The target is a type II toxin-antitoxin system PemK/MazF family toxin from Caulobacteraceae.

Target sequence: MSAQYRPFDVVAVAFGEGASAKRRPALIVSNPEFEKATGLVWVAMITTPDHARRFGDIPINDQRAAGLPATSVVRASKLATLAVGKIKRRLGSLSETDRAGARVALRAAAGFS

Starting binder sequence, the first template: MIDEEEFIILLALFRTDSDSGFSGPAREVARQLKKAMLSGASMEDIAKLARKYTDLTQDAIEAWLLDDDDDDDEIE

The predicted pose of the binder on its target:
């Protein structure tokens, strides 16, 4: 089947199973060709900001475009590969300004040894 | 071939996994995946390694993604 998600889509990810599954927002950072080839996506988790900040948190300035109910950040330190079936729905996508910021911050967080 | 921005994102995934203390087989596949990406391997070769890595690590990755979880992060 065709790939469902594009870079900078904001999605709801389910962890666990059944009625008690936790749902959390995440940013898609993989391209559709990878999803089509593997059935996987790469995500960076999205969380509300708090006093326990982490290096690489990327502010989201346009919550409405992202489909998020509250002020949020992309937590670049929480990058992972997930099976595409863990994604339950698309909430929105980052604004153009927020995409530009996320690209810079994700590149910086990647670090090369 | 993966473009430069996708490549950088993939390398961030490797650094995270290397720091998490995964098993020897998972670390070896991560090294192979990093090498394949740096050398411009085909998407088919990358996909095989990514699926193998995911099979070895999915439960641990999900636990790690939730280790600083907050009820305020819940989404409907």
């Amino acid at each position: 089947m065709s790939a469902q998600y594009r870079p900078f889509d904001v999605v709801a990810v389910a962890f666990g199973e059944g009625a008690s599954a936790k749902r959390r927002p995440a940013l898609i950072v993989s391209n559709p060709e990878f999803e089509k080839a593997t059935g996987l996506v790469w995500v960076a988790m999205i969380t509300t900001p708090d006093h326990a900040r982490r290096f690489g948190d990327i502010p989201i300035n346009d919550q409405r475009a992202a489909g998020l109910p509250a002020t949020s950040v992309v937590r670049a330190s929480k990058l992972a590969t997930l099976a595409v079936g863990k994604i339950k729905r698309r909430l929105g996508s980052l604004s153009e300004t927020d995409r530009a910021g996320a690209r810079v911050a994700l590149r910086a967080a990647a670090g090369f040894s | 071939m993966i473009d430069e921005e996708e490549f950088i994102i993939l390398l961030a995934l490797f650094r995270t996994d290397s720091d998490s203390g995964f098993s020897g087989p998972a670390r070896e596949v991560a090294r192979q995946l990093k090498k394949a990406m740096l050398s411009g391997a085909s998407m088919e070769d990358i996909a095989k390694l990514a699926r193998k890595y995911t099979d070895l690590t999915q439960d641990a990755i999900e636990a790690w993604l939730l280790d600083d979880d907050d009820d305020d992060d819940e989404i409907e």

Nobody has measured binding here: every structure and every effect described below was computed by a structure prediction model.

## Variant 1: Ile61Ala and Ile75Tyr

These two substitutions appeared detrimental to binding in the prediction, so the template stood. Ile61, on the binder's third helix, had only grazed the target's Ala80 and Thr81. Ile75, in the C-terminal loop, did more: it packed against the target's Ala12, Arg23, Arg24, Pro25, Pro69 and Leu91, and its backbone hydrogen-bonded to the backbone of Arg23. The model placed neither new residue with confidence. Tyrosine's bulk and polar hydroxyl may have suited this largely greasy site poorly, but the pair was not separated.

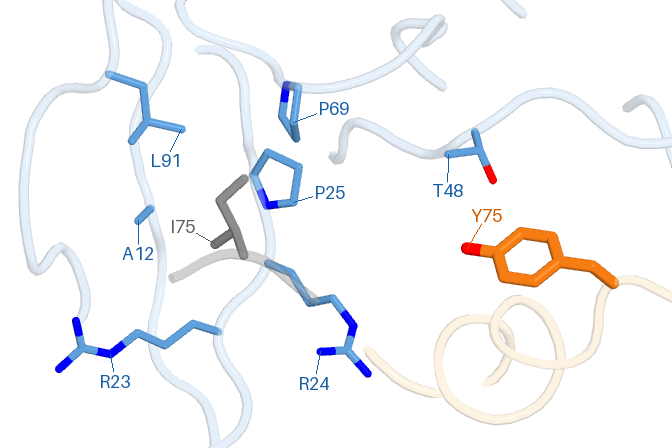
Ile75Tyr in close-up, laid onto the earlier design's pose, with the old side chain gray, the new one orange and target residues including Arg23, Pro25, Pro69 and Leu91 blue. Dashes in these pictures mark polar contacts in a single prediction; the text counts only contacts that most of the models share.

## Variant 2: Leu65Trp, Asp67Glu and Glu74Ser

Following these substitutions, the binder was predicted to bind the target about as strongly as before, and the template was kept. Leu65, on helix 3, packed on the target's Phe15, Met45, Lys78, Ala80 and Leu82. Trp65 kept Phe15, Met45 and Ala80 and added Val43 and Ala44. Asp67 lost its salt bridge with the target's Lys78 on becoming glutamate, and Ser74, in the loop, lost the links Glu74 had made to Arg23 and Arg24. One large hydrophobic side chain replacing another may have helped offset those polar losses.

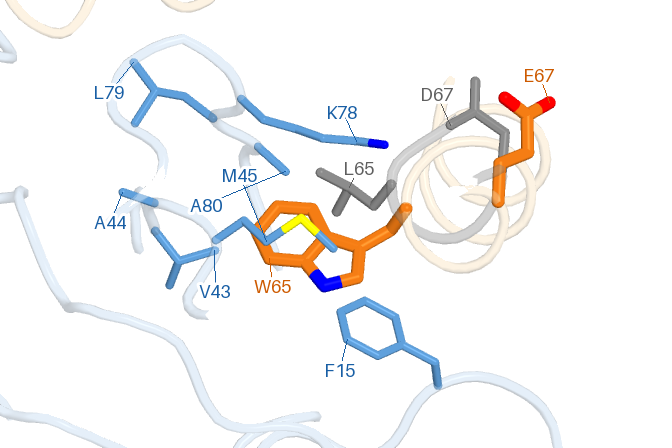
Leu65Trp and Asp67Glu in close-up, with target residues including Phe15, Val43, Ala44, Met45 and Lys78.

## Variant 3: Met43Phe and Glu62Arg

Should this pair have been adopted, the target would have been held far more weakly, according to the model; the template stayed. Both positions lie on helix 3. Met43 packed on the target's Ala37, while Glu62 packed on Phe15 and formed a salt bridge with Lys86. Neither replacement was placed with confidence. Arg62 would put positive charge where a negative one had paired with the target's lysine, a likely contributor, though Met43Phe cannot be cleared.

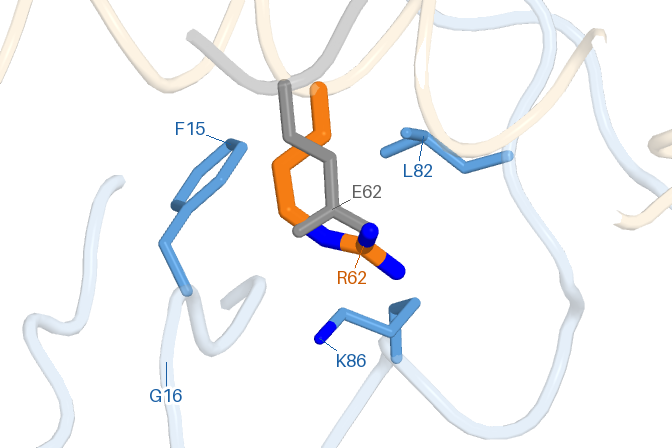
Glu62Arg in close-up, laid onto the earlier design's pose, with the target's Phe15, Gly16, Leu82 and Lys86.

## Variant 4: Glu62Tyr and Asp70Gln

The way I see it, this pair was a large predicted loss for binding, and the template was unchanged. Glu62 was the same residue that paired with the target's Lys86; tyrosine there is neutral and could not restore the salt bridge. Asp70, in the C-terminal loop, had only brushed the target's Arg24. Neither new side chain had a confident position. The missing charge at 62 is the more obvious suspect, but the two substitutions came together.

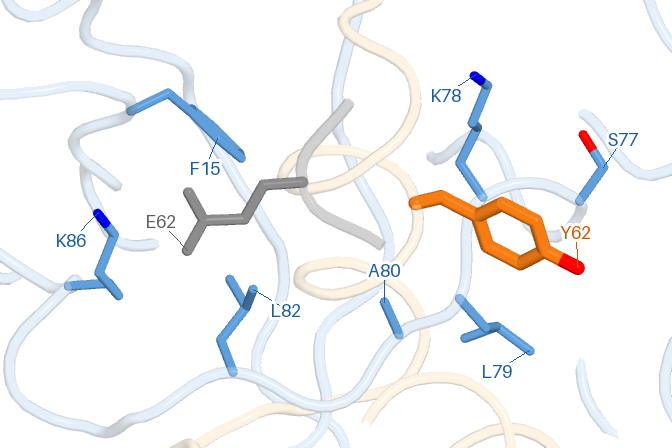
Glu62Tyr in close-up, laid onto the earlier design's pose, with target residues including Phe15, Lys78, Leu82 and Lys86.

## Variant 5: Ala47Arg and Arg51Phe

This pair appeared detrimental to binding in the prediction, and the template was retained. Ala47 and Arg51 sit one turn apart on helix 3. Ala47 packed on the target's Ala37 and Thr38; the side chain of Arg51 hydrogen-bonded to the backbone of Ala37 and packed on Thr38. After the swap, neither contact was confidently predicted. Arginine is far larger than alanine, and phenylalanine cannot make arginine's hydrogen bond, so either change could have contributed.

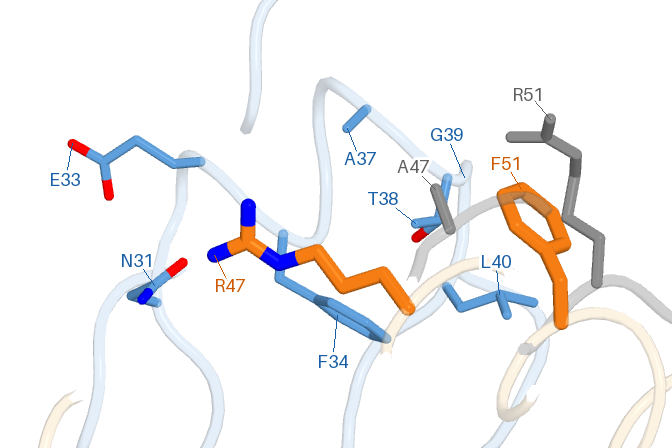
Ala47Arg and Arg51Phe in close-up, with target residues including Phe34, Ala37, Thr38 and Leu40.

## Variant 6: Ile8Leu and Glu74Gln

Following these substitutions, the binder was predicted to bind about as strongly as before, and the template did not change. Residue 8, on helix 1, had no steady contact with the target either before or after. In the loop, Glu74 had hydrogen-bonded to the backbone of the target's Arg23 and formed a salt bridge with Arg24; neutral Gln74 only skimmed both. Losing that charge pair seemingly cost little, perhaps because other acidic residues remained in the loop.

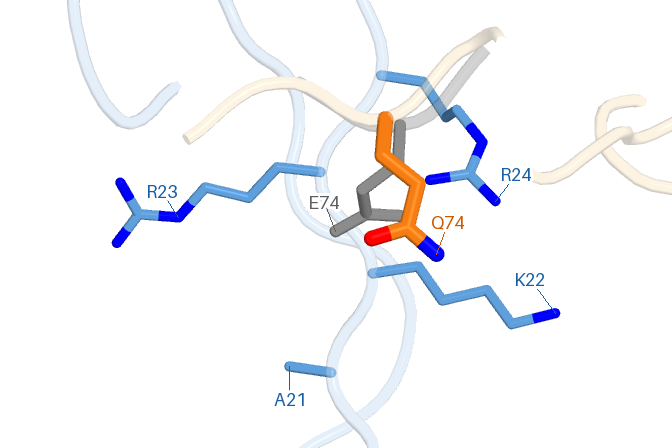
Glu74Gln in close-up, with the target's Ala21, Lys22, Arg23 and Arg24.

## Variant 7: Glu6Lys, Leu11Ala and Glu74Asp

Had this trio been adopted, the model expected the target to be held about equally tightly; the template stood. Residue 6, on helix 1, made no steady contact as glutamate or as lysine. On the same helix, Leu11 had merely touched the target's Ala110, and Ala11 packed on it. Asp74 kept both of Glu74's links, to the backbone of Arg23 and to Arg24, and added packing on Lys22. Aspartate carries the same charge as glutamate, which fits the preserved contacts.

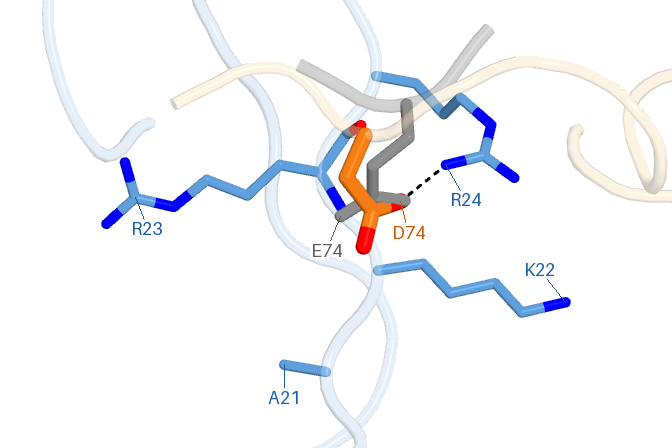
Glu74Asp in close-up, with the target's Ala21, Lys22, Arg23 and Arg24.

## Variant 8: Arg51Met and Asp68Tyr

The way I see it, this pair was another large predicted loss for binding, and it was not carried forward. Asp68, just past helix 3, formed salt bridges with three of the target's basic residues, Arg54, Arg75 and Lys78. Arg51 held the backbone of Ala37. Neither replacement was placed with confidence. Tyrosine has no negative charge to offer that basic cluster, a plausible reason for much of the drop, although Arg51Met removed a hydrogen-bonding group as well.

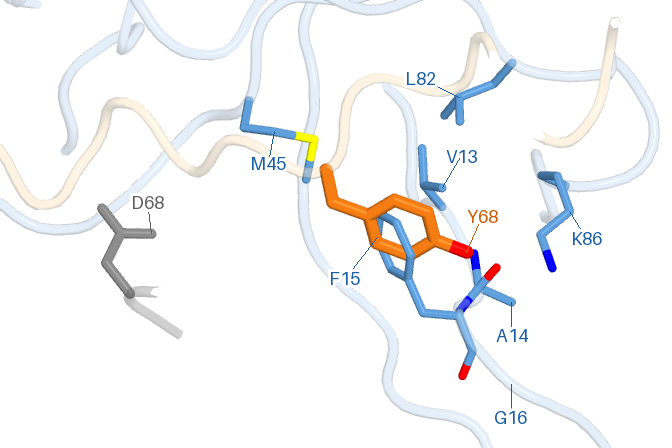
Asp68Tyr in close-up, laid onto the earlier design's pose, with target residues including Phe15, Met45, Leu82 and Lys86.

## Variant 9: Gln58Lys and Leu65Phe

This pair appeared highly detrimental to binding in the prediction, so the template remained. Gln58, on helix 3, had lightly touched the target's Thr81, Leu82 and Ala83. Leu65 packed on Phe15, Met45, Lys78, Ala80 and Leu82. Both new side chains lacked a confident position. The contacts do not explain the size of the drop: a still larger aromatic at 65, tryptophan, had been tolerated in other company. Blame could lie with Lys58, with Phe65 or with the combination.

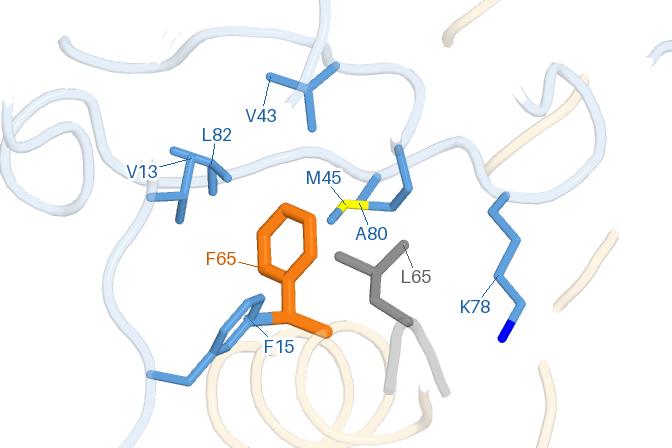
Leu65Phe in close-up, with target residues including Phe15, Met45, Lys78, Ala80 and Leu82.

## Variant 10: Ile8Leu, Ile46Leu and Asp73Tyr

Following these substitutions, predicted binding was about as strong as before, and the template was kept. Leu8 only brushed the target's Ala110 and Phe112, and residue 46, on helix 3, touched nothing steadily in either form. The real exchange was in the loop. Asp73 had packed on Arg24 and Thr47 and hydrogen-bonded to Thr47 and to the backbone of Thr48. Tyr73 instead packed on Pro25, Thr48 and Pro69 and hydrogen-bonded to Ser72. Aromatic packing seems to have stood in for the lost polar contacts.

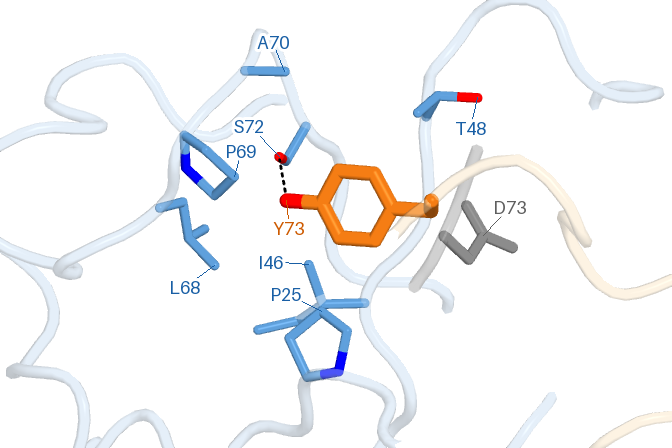
Asp73Tyr in close-up, with target residues including Pro25, Thr48, Pro69 and Ser72.

## Variant 11: Leu13Ile and Glu76Asn

Had this pair been adopted, the model expected the target to be held about equally tightly; the template stood. Leu13, on helix 1, packed on the target's Trp42, and Ile13 packed on Trp42 and Leu79. At the C-terminus, residue 76 hydrogen-bonded to Arg89 through its own backbone, before and after. Such a bond need not depend on the side chain, which probably explains why asparagine was accommodated.

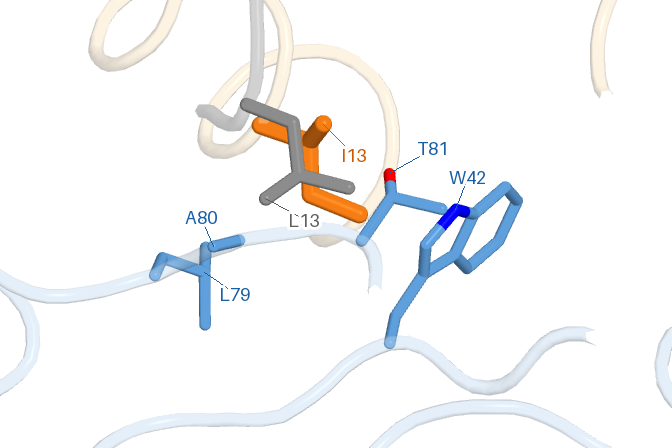
Leu13Ile in close-up, with the target's Trp42, Leu79, Ala80 and Thr81.

## Variant 12: Glu6Gln and Thr54His

The way I see it, this pair was a predicted gain for binding, and both substitutions entered the template. Glu6, on helix 1, had made no steady contact. The side chain of Gln6 hydrogen-bonded to the backbone of the target's Val29 and Asn31, and it packed on Ser30, Asn31 and Trp42. On helix 3, Thr54 had packed on Leu40 alone, while the larger His54 also reached Leu82 and Ala83. Both changes added contacts, so the credit cannot be divided.

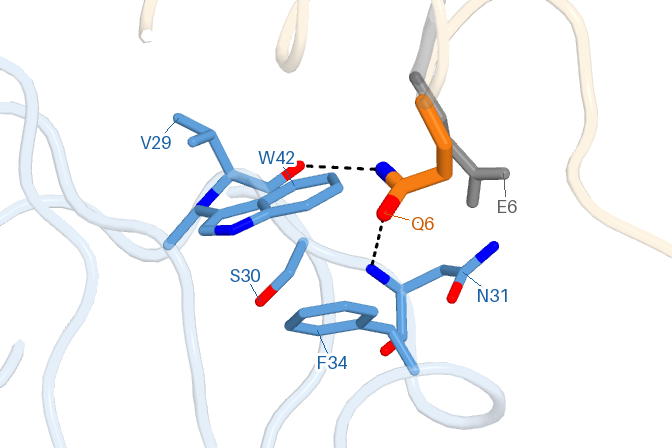
Glu6Gln in close-up, with the target's Val29, Ser30, Asn31, Phe34 and Trp42.

## Variant 13: Asp17His, Glu74Asn and Glu76Asn

These three substitutions appeared beneficial to binding in the prediction, and all were carried forward. Asp17, at the end of helix 1, had barely reached the target's Leu79; the side chain of His17 hydrogen-bonded to that residue's backbone. Asn74 kept Glu74's packing on Lys22 and added a hydrogen bond to the backbone of Arg23. Asn76 preserved the backbone link to Arg89. Since changes at 74 and 76 had been neutral in earlier sets, His17 is a reasonable candidate for the gain, but it was never isolated.

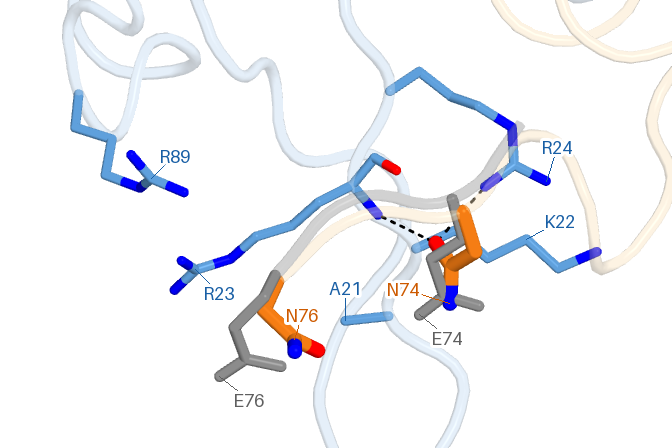
Glu74Asn and Glu76Asn in close-up, with the target's Ala21, Lys22, Arg23, Arg24 and Arg89.

## Variant 14: Gln6Met and Asp73Tyr

Following this pair, the binder was predicted to bind about as strongly as the new template, which was kept. Met6 still packed on the target's Ser30, Asn31 and Trp42 and added Phe34, but gave up Gln6's hydrogen bonds to the backbone of Val29 and Asn31, as its side chain is nonpolar. Tyr73 again exchanged Asp73's polar contacts for packing, here on Pro25, Pro69, Ala70 and neighbors, plus a hydrogen bond to Ser72. A gain at one position could have hidden a loss at the other.

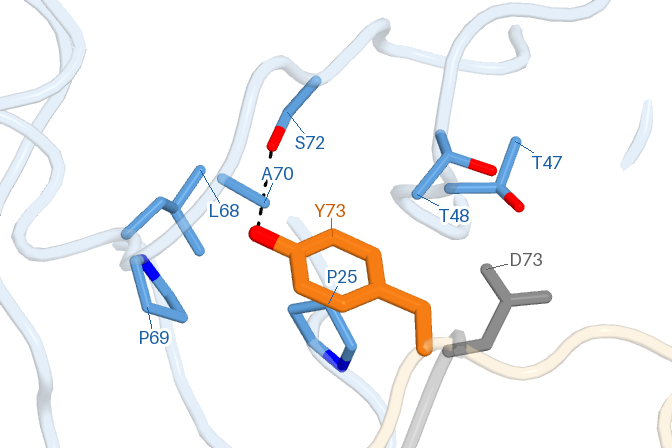
Asp73Tyr in close-up, with target residues including Pro25, Thr47, Thr48, Pro69 and Ser72.

## Variant 15: Leu11Lys, Arg15Ile and Glu62Lys

Should this trio have been adopted, the target would have been held far more weakly, by the model's reckoning; the template stayed. On helix 1, Leu11 had packed on the target's Phe112, and both Lys11 and Ile15 now packed on Ala110. On helix 3, Glu62 had packed on Phe15, bonded to the backbone of Gly16 and paired with Lys86. Lys62 instead set like charge beside Lys86, a probable source of repulsion, though all three changes may have mattered.

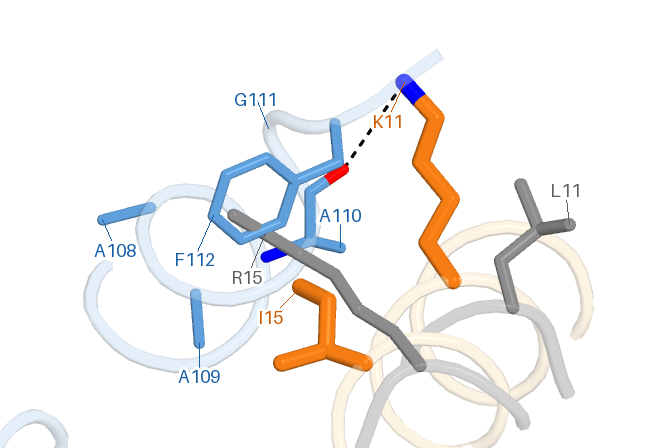
Arg15Ile and Leu11Lys in close-up, with the target's Ala108, Ala109, Ala110, Gly111 and Phe112.

## Variant 16: Arg15His and Asp73Ser

The way I see it, this pair was a predicted loss for binding, and the template stood. The side chain of His15 hydrogen-bonded to the backbone of the target's Ala110, where Arg15 had only skimmed residues 108 to 111. In the loop, Ser73 kept just faint contact in place of Asp73's packing on Arg24 and its hydrogen bonds to Thr47 and the backbone of Thr48. Serine is small and uncharged, so the weakened loop may account for the decline.

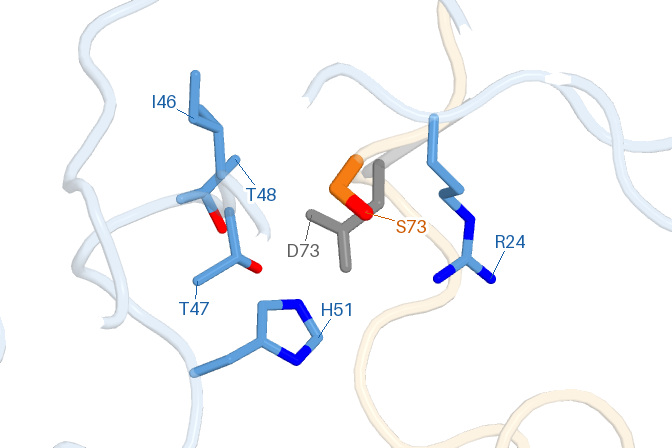
Asp73Ser in close-up, with the target's Arg24, Ile46, Thr47, Thr48 and His51.

## Variant 17: Glu5Val, Arg15Gln and Thr16Val

These three helix 1 substitutions appeared highly detrimental to binding in the prediction, and none was kept. Glu5 had formed a salt bridge with the target's Arg103, and Thr16 had packed on Ser77; Val5, Gln15 and Val16 all lacked steady contacts. Gln6, though unchanged, also lost some of its hold on Ser30 and Asn31. Valine cannot replace glutamate's charge, which probably hurt, but the shares remain unknown.

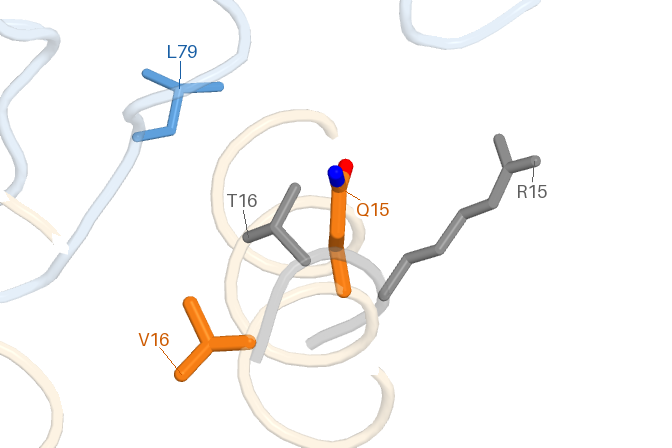
Arg15Gln and Thr16Val in close-up, the old binder laid onto the new pose, with the target's Leu79.

## Variant 18: Leu11Tyr and Arg15Lys

Following this pair, the binder was predicted to bind the target more weakly, and the template was retained. Leu11's packing on the target's Phe112 disappeared with tyrosine, and Lys15 made no steady contact despite keeping arginine's positive charge. Nearby, Gln6 and Ile9 lost their packing on Trp42, and Thr16 its packing on Ser77. Tyrosine's greater size may have disturbed this stretch of helix 1, though Arg15Lys could have contributed.

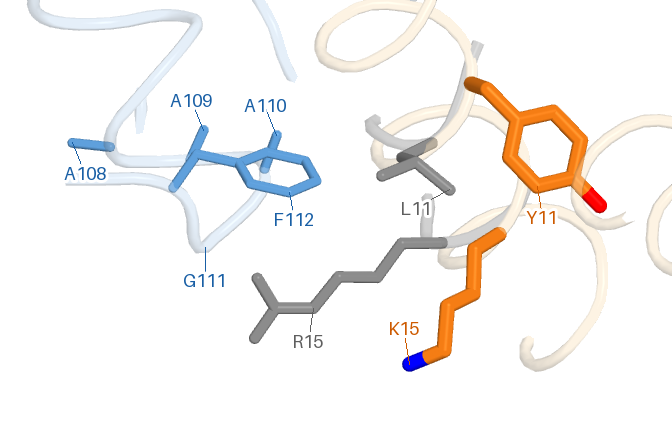
Arg15Lys and Leu11Tyr in close-up, with the target's Ala108, Ala109, Ala110, Gly111 and Phe112.

## Variant 19: Asp70Glu and Asp73Tyr

Should this pair be adopted, the model expected the target to be held more tightly, and both substitutions joined the template. Asp70 had made no steady contact. Glu70 packed on the target's Thr47 and His51 and formed a salt bridge with Arg75; its longer side chain may have let the acid reach. Tyr73 packed on Pro25, Thr47, Thr48, Pro69 and Ala70 and hydrogen-bonded to Ser72. Because Asp73Tyr had twice been neutral in other sets, Glu70 is a likely contributor, but not a proven one.

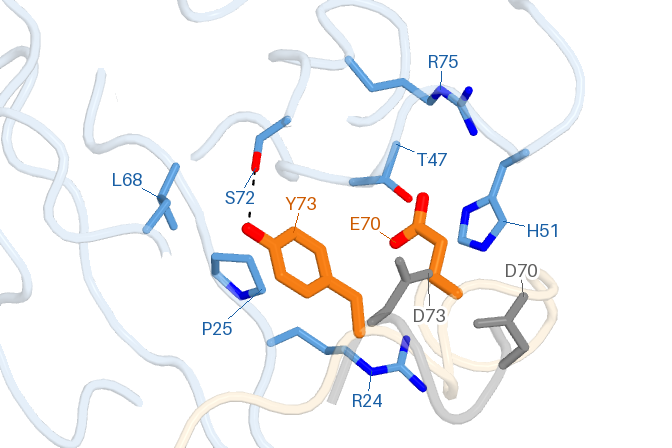
Asp73Tyr and Asp70Glu in close-up, with target residues including Arg24, Pro25, Thr47, His51, Ser72 and Arg75.

## The final design

The last template was the best design overall, predicted to bind far more strongly than the starting binder. It carried Glu6Gln, Asp17His, Thr54His, Asp70Glu, Asp73Tyr, Glu74Asn and Glu76Asn.

Final binder sequence: MIDEEQFIILLALFRTHSDSGFSGPAREVARQLKKAMLSGASMEDIAKLARKYHDLTQDAIEAWLLDDDEDDYNIN

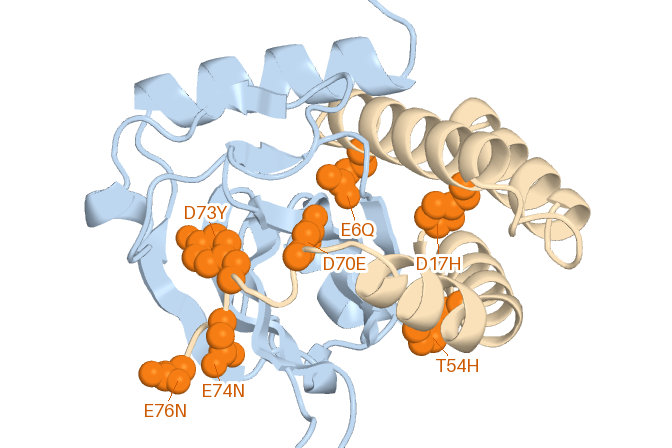
The whole final complex, with the target pale blue, the binder pale orange and the side chains that differ from the start shown as orange spheres.

## What this target wants from a binder

The predictions favor acidic side chains facing the target's basic patches. Glu62 opposite Lys86 is the clearest case: arginine, tyrosine and lysine there all featured in large predicted losses, though always with other changes. Asp68, near Arg54 and Lys78, and Glu5, near Arg103, each fell in a single costly set. Glu70, facing Arg75, came with a gain.

On helix 1, the predictions favor a polar side chain at 6 that can bond to the target's backbone, and histidine at 17 near Leu79. Leucine at 11 looks safer than lysine or tyrosine, although alanine was tolerated in the starting design. Every replacement of Arg15 accompanied a loss, but never alone.

On helix 3, they favor small Ala47 and hydrogen-bonding Arg51 beside Ala37 and Thr38, histidine at 54, and a hydrophobic residue at 65, where tryptophan was tolerated and phenylalanine remains in doubt.

In the loop, Ile75 suits its greasy site better than tyrosine seemed to. Tyrosine at 73 was neutral or part of a gain, whereas serine belonged to a losing pair. Positions 74 and 76 were forgiving. What to avoid, then, is positive charge beside Lys86, lost acids near the basic patches, and bulk at Ala47.